Interviewer: A leucine sits in a loop of the target, a DUF4365 domain-containing protein from Actinomycetes, with side chains of an 81-residue minibinder gathered around it.

The target sequence is: MGLNSEVWQGHFAEGLVWALSCAAGLNPGKRSLDVDGVDIQIGFPGKSRTMRYPMIEAQVKSCCNPAFVGNSLSYVIPVKNYNDLVGRVGVELPTRRYLFFVHTPSSKADYVVSSESSSNFHHAIYWVDLMCREPVDPERQASKSVHIPRENLLTVDSLTSLVKGEAPKDVVGG

The binder starts as: SNDAFATPEDRRNMAENVAALVAAARRQGSDFKVTRKDGNVTVVLTPKGAKEFMGFRAVRQTITFDPSGRVLSNTLEFKKA

How are its variants judged?

Designer: All structures and outcomes here, around that target Leu153 and elsewhere, come from computation rather than measurement. Each candidate is compared with the parent sequence, meaning the best design so far.

Interviewer: What does Asn13 to Ser do in the binder's first helix?

Designer: The modelled interface deteriorates sharply. Asn13 rests against target Asn71, and with serine the binder cannot be placed reliably. The shorter side chain may fail to reach that partner.

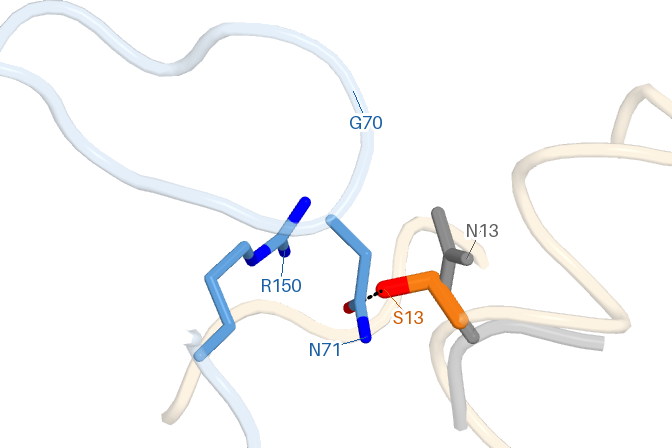
Asn13 to Ser near target Gly70, Asn71 and Arg150, with the old side chain gray, the new one orange and the target's residues blue. Throughout, dashed lines are the polar contacts of just the one model drawn; some don't hold up in repeat predictions, and the text doesn't count them.

Interviewer: And Phe53 to Arg with Val71 to Arg?

Designer: The calculation strongly disfavors the pair. In the parent sequence, these loop residues make nonpolar contacts, Phe53 with target Cys22 and Val71 with target Ala124 and Leu153. The candidate has no dependable binding arrangement. Long, charged side chains probably suit those surfaces poorly, though neither replacement can be blamed alone.

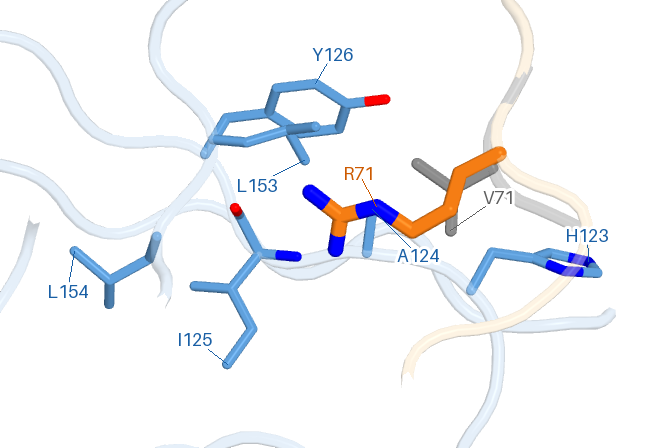
Val71 to Arg, overlaid on the parent's pose, near target Ala124, Tyr126 and Leu153.

Interviewer: How does Pro47 to Ile fare?

Designer: It is predicted to strengthen binding and is carried forward. Both residues touch target Val156 from a binder loop, but isoleucine may fit that nonpolar neighbor better or free the backbone. Binder Asn74 and Phe78 gain backbone hydrogen bonds to target Asn120 and Ser117, respectively, while Phe78 leaves target Ala23.

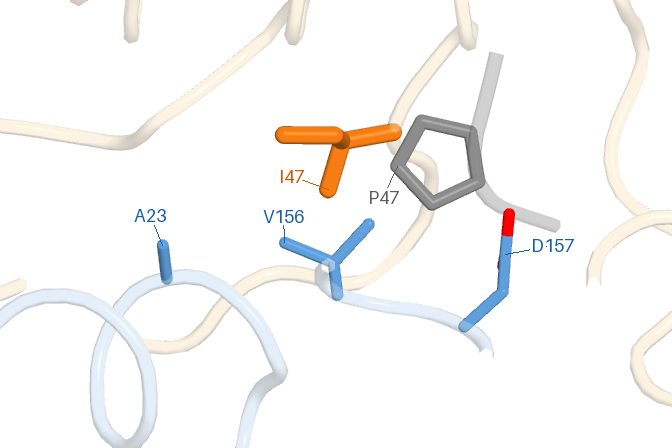
Pro47 to Ile beside target Ala23, Val156 and Asp157.

Interviewer: What about Ala20 to Thr with Arg27 to Ile?

Designer: That candidate scores below the parent sequence. Both helix positions keep their partners, target Glu151 and Pro168 respectively. Binder Ala50 gains contact with target Ala24, but Phe78 loses its backbone bond to target Ser117. The effects of the two replacements cannot be separated.

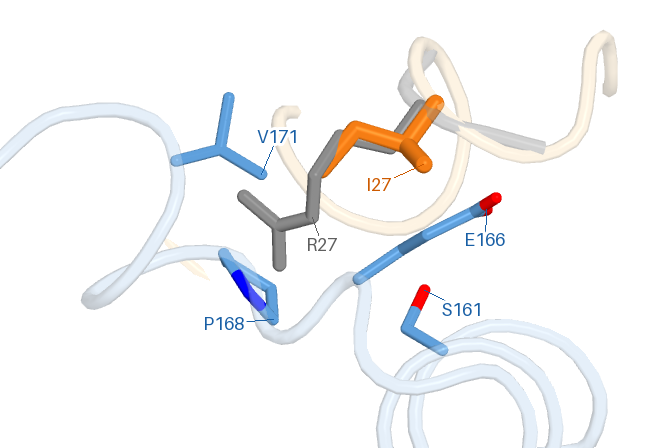
Arg27 to Ile near target Ser161, Glu166 and Pro168.

Interviewer: And Ile63 to Val, in the third strand?

Designer: It is computed to be highly unfavorable. Valine still meets target Leu153, while binder Phe78 loses its bond to target Ser117. Removing a carbon may loosen the packing, but the contacts hardly explain so large a drop.

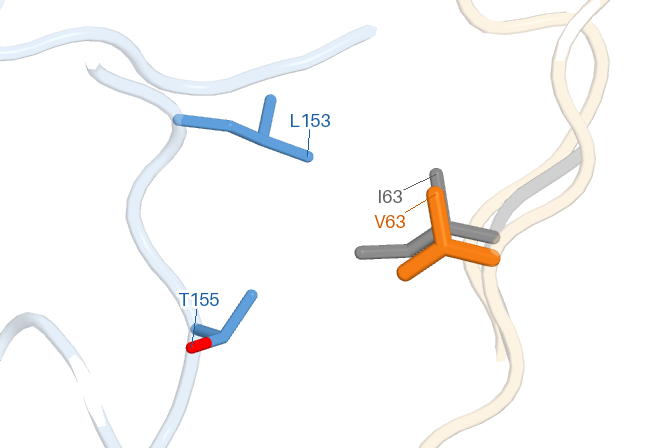
Ile63 to Val beside target Leu153 and Thr155.

Interviewer: What follows from Arg70 to Pro?

Designer: Predicted binding weakens greatly. This loop position trades target Phe68 for His103 and sheds a positive charge near target Arg150. However, binder Ser68, Asn74 and Leu76 lose backbone bonds to target Arg150, Asn120 and Ser119. Proline's rigid ring may distort the loop and the strand after it.

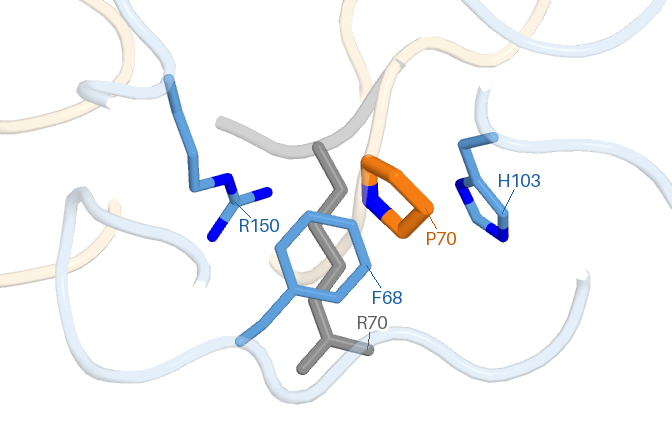
Arg70 to Pro near target Phe68, His103 and Arg150.

Interviewer: How about Phe78 to Asp, in the fourth strand?

Designer: It scores far below the parent sequence. Phe78 pairs its backbone with target Ser117, whereas aspartate yields no trustworthy complex. Since aspartate has the same backbone groups, the lost ring or added charge is the likely cause.

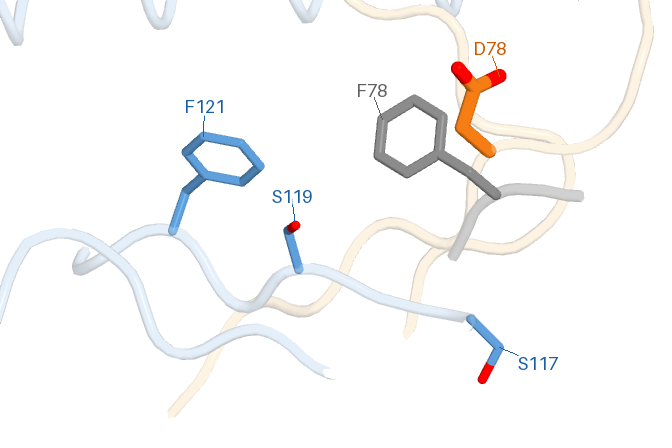
Phe78 to Asp, overlaid on the parent's pose, near target Ser117, Ser119 and Phe121.

Interviewer: What does Ala50 to Leu do?

Designer: The modelled interface deteriorates. The loop alanine only grazes target Ala23 and Gly25. Leucine reaches target Ala24, but binder Lys51 loses contact with Gly25, and Asn74 and Leu76 lose backbone pairing with target Phe121 and Ser119. The extra bulk may shift the binder.

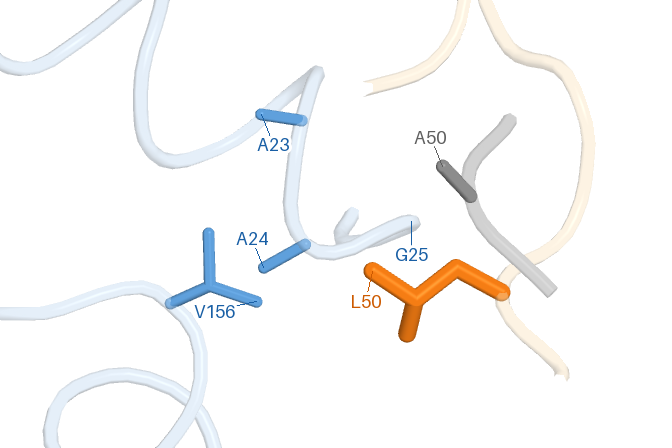
Ala50 to Leu near target Ala23, Ala24 and Gly25.

Interviewer: And Ala50 to His?

Designer: This is also disfavored by the calculation. Histidine merely brushes target Ala24 and Gly25, and binder Phe65 comes away from target Leu153. Both replacements suggest that a small residue suits position 50.

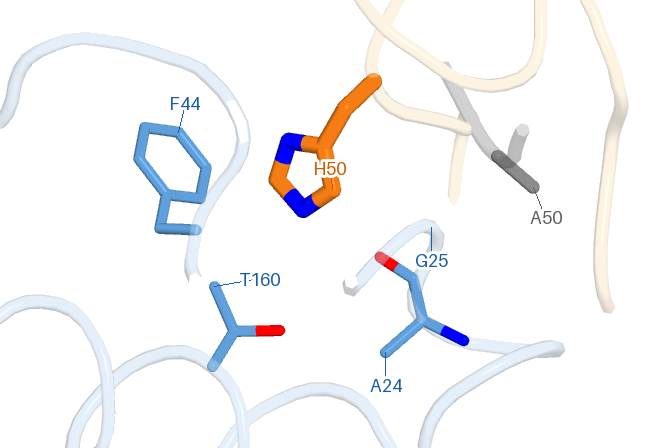
Ala50 to His, with the old binder overlaid on the new pose, near target Ala24, Gly25 and Phe44.

Interviewer: What happens with Glu16 to Lys, in the first helix?

Designer: The modelled interface improves, and this becomes the parent sequence. Glutamate hydrogen-bonds to target Asn71 but puts a negative charge near target Glu151. Lysine gives up that bond, lies against Glu151 and forms a salt bridge with it. Turning repulsion into attraction plausibly explains the gain.

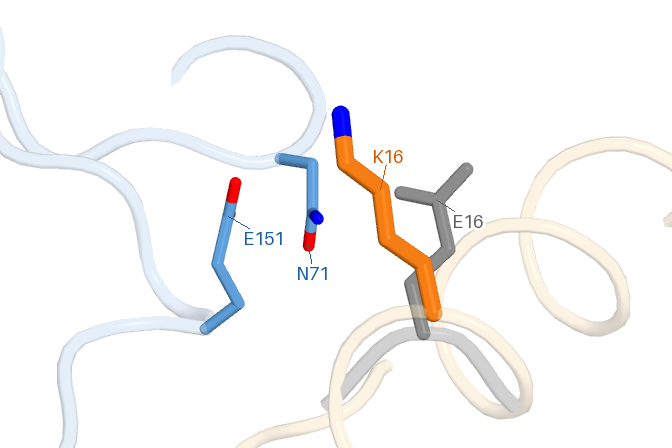
Glu16 to Lys beside target Asn71 and Glu151.

Interviewer: And Leu21 to Val with Phe65 to Tyr?

Designer: The calculation favors them, and both are kept. On the helix, Leu21 touches target Leu153 in the parent sequence, while valine also meets Thr155. On the third strand, tyrosine retains little of phenylalanine's contact with Leu153. Binder Leu76 settles against target Ala23 and Phe121, although Phe53 and Phe78 lose contacts. The interface may be repacking, and neither replacement earns the credit alone.

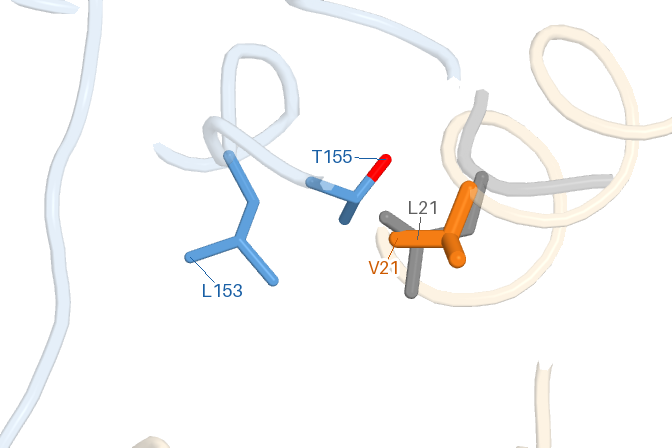
Leu21 to Val beside target Leu153 and Thr155.

Interviewer: What about Val21 to His?

Designer: It is predicted to weaken binding. Histidine keeps target Thr155 but loses Leu153, and binder Leu45 moves from Thr155 to target Asp157. A polar ring probably suits this spot less well than valine or leucine.

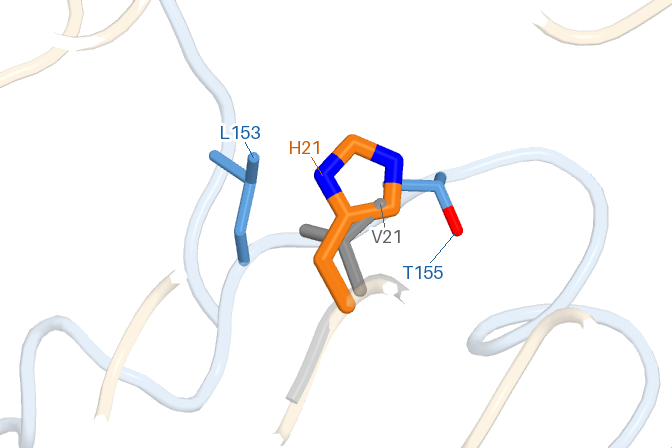
Val21 to His beside target Leu153 and Thr155.

Interviewer: How do Leu45 to Tyr and Ile63 to Tyr fare together?

Designer: They score far below the parent sequence. The original strand residues lie against target Thr155 and Leu153, respectively, and with the tyrosines the binder's placement is uncertain. Crowding by either ring, or both, is a reasonable guess.

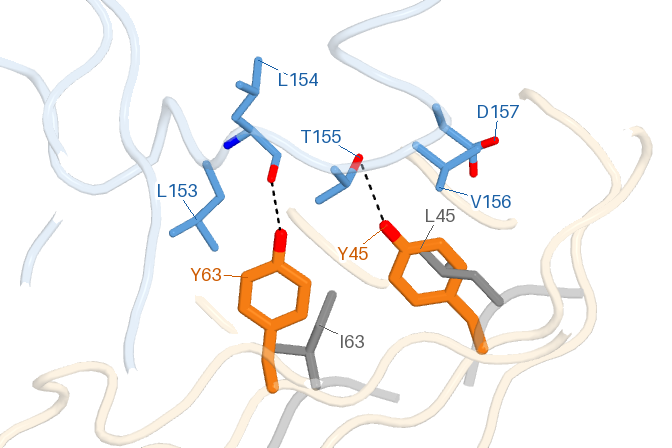
Leu45 to Tyr and Ile63 to Tyr near target Leu153, Thr155 and Asp157.

Interviewer: And Gln61 to Glu with Thr75 to Val?

Designer: The pair is computed to be unfavorable. Both strand positions keep their contacts, 61 with target Thr155 and the Val156 backbone, and 75 with target Asn120. Yet binder Val21 and Leu45 lose Thr155, and Asn74 loses its bond to Asn120. The new charge or the missing hydroxyl could be responsible.

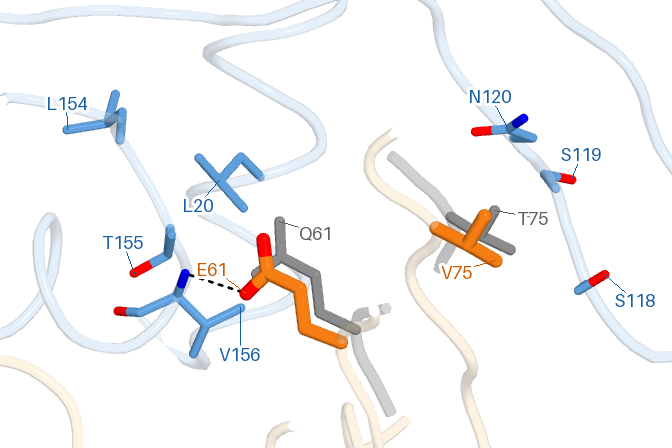
Gln61 to Glu and Thr75 to Val near target Asn120, Thr155 and Val156.

Interviewer: What about Glu9 to Thr with Asn74 to Gln?

Designer: Predicted binding is essentially unchanged, so the parent sequence stays. Helix position 9 has no lasting target contact either way. Strand position 74 bonds to target Asn120 and Phe121 through its backbone, which glutamine preserves. Binder Leu72 and Ser73 gain hydrogen bonds to target His123 and Asn120, while Lys16 loses its salt bridge, perhaps offsetting them.

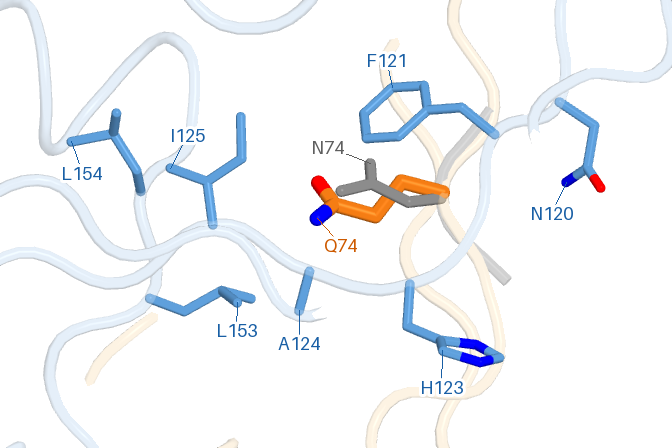
Asn74 to Gln near target Asn120, Phe121 and His123.

Interviewer: Which design ranks highest overall?

Designer: The one carrying Glu16 to Lys, Leu21 to Val, Pro47 to Ile and Phe65 to Tyr. It scores far above the start, with a confidently modelled interface.

Its sequence is: SNDAFATPEDRRNMAKNVAAVVAAARRQGSDFKVTRKDGNVTVVLTIKGAKEFMGFRAVRQTITYDPSGRVLSNTLEFKKA

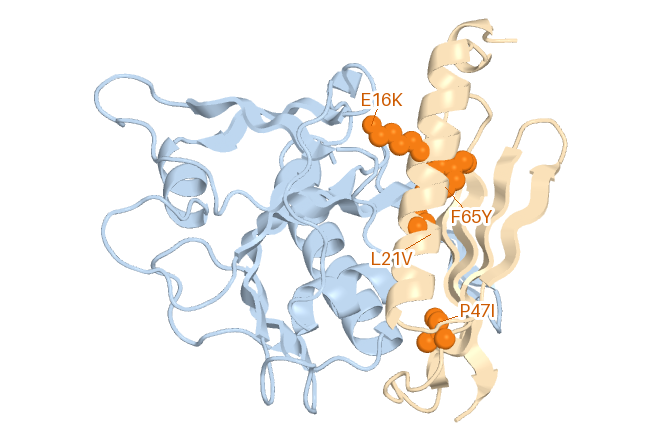
The whole final complex, with the target pale blue, the binder pale orange and side chains that differ from the start as orange spheres.

Interviewer: What does this target want from a binder?

Designer: The predictions favor aliphatic side chains over target Leu153, Thr155 and Val156, supplied by binder Val21, Leu45, Ile47, Ile63 and Val71. Around them, they favor a positive residue at binder position 16 facing target Glu151, asparagine at 13 beside target Asn71, and a small residue at 50. The best model also pairs the backbones of binder Asn74, Leu76 and Phe78 with target Phe121, Ser119 and Ser117.

They disfavor shortening binder residues 13 or 63, histidine at 21, bulk at 50, proline at 70 and aspartate at 78. Arginines at 53 and 71 and tyrosines at 45 and 63 also look worth avoiding, though that evidence comes only from paired replacements.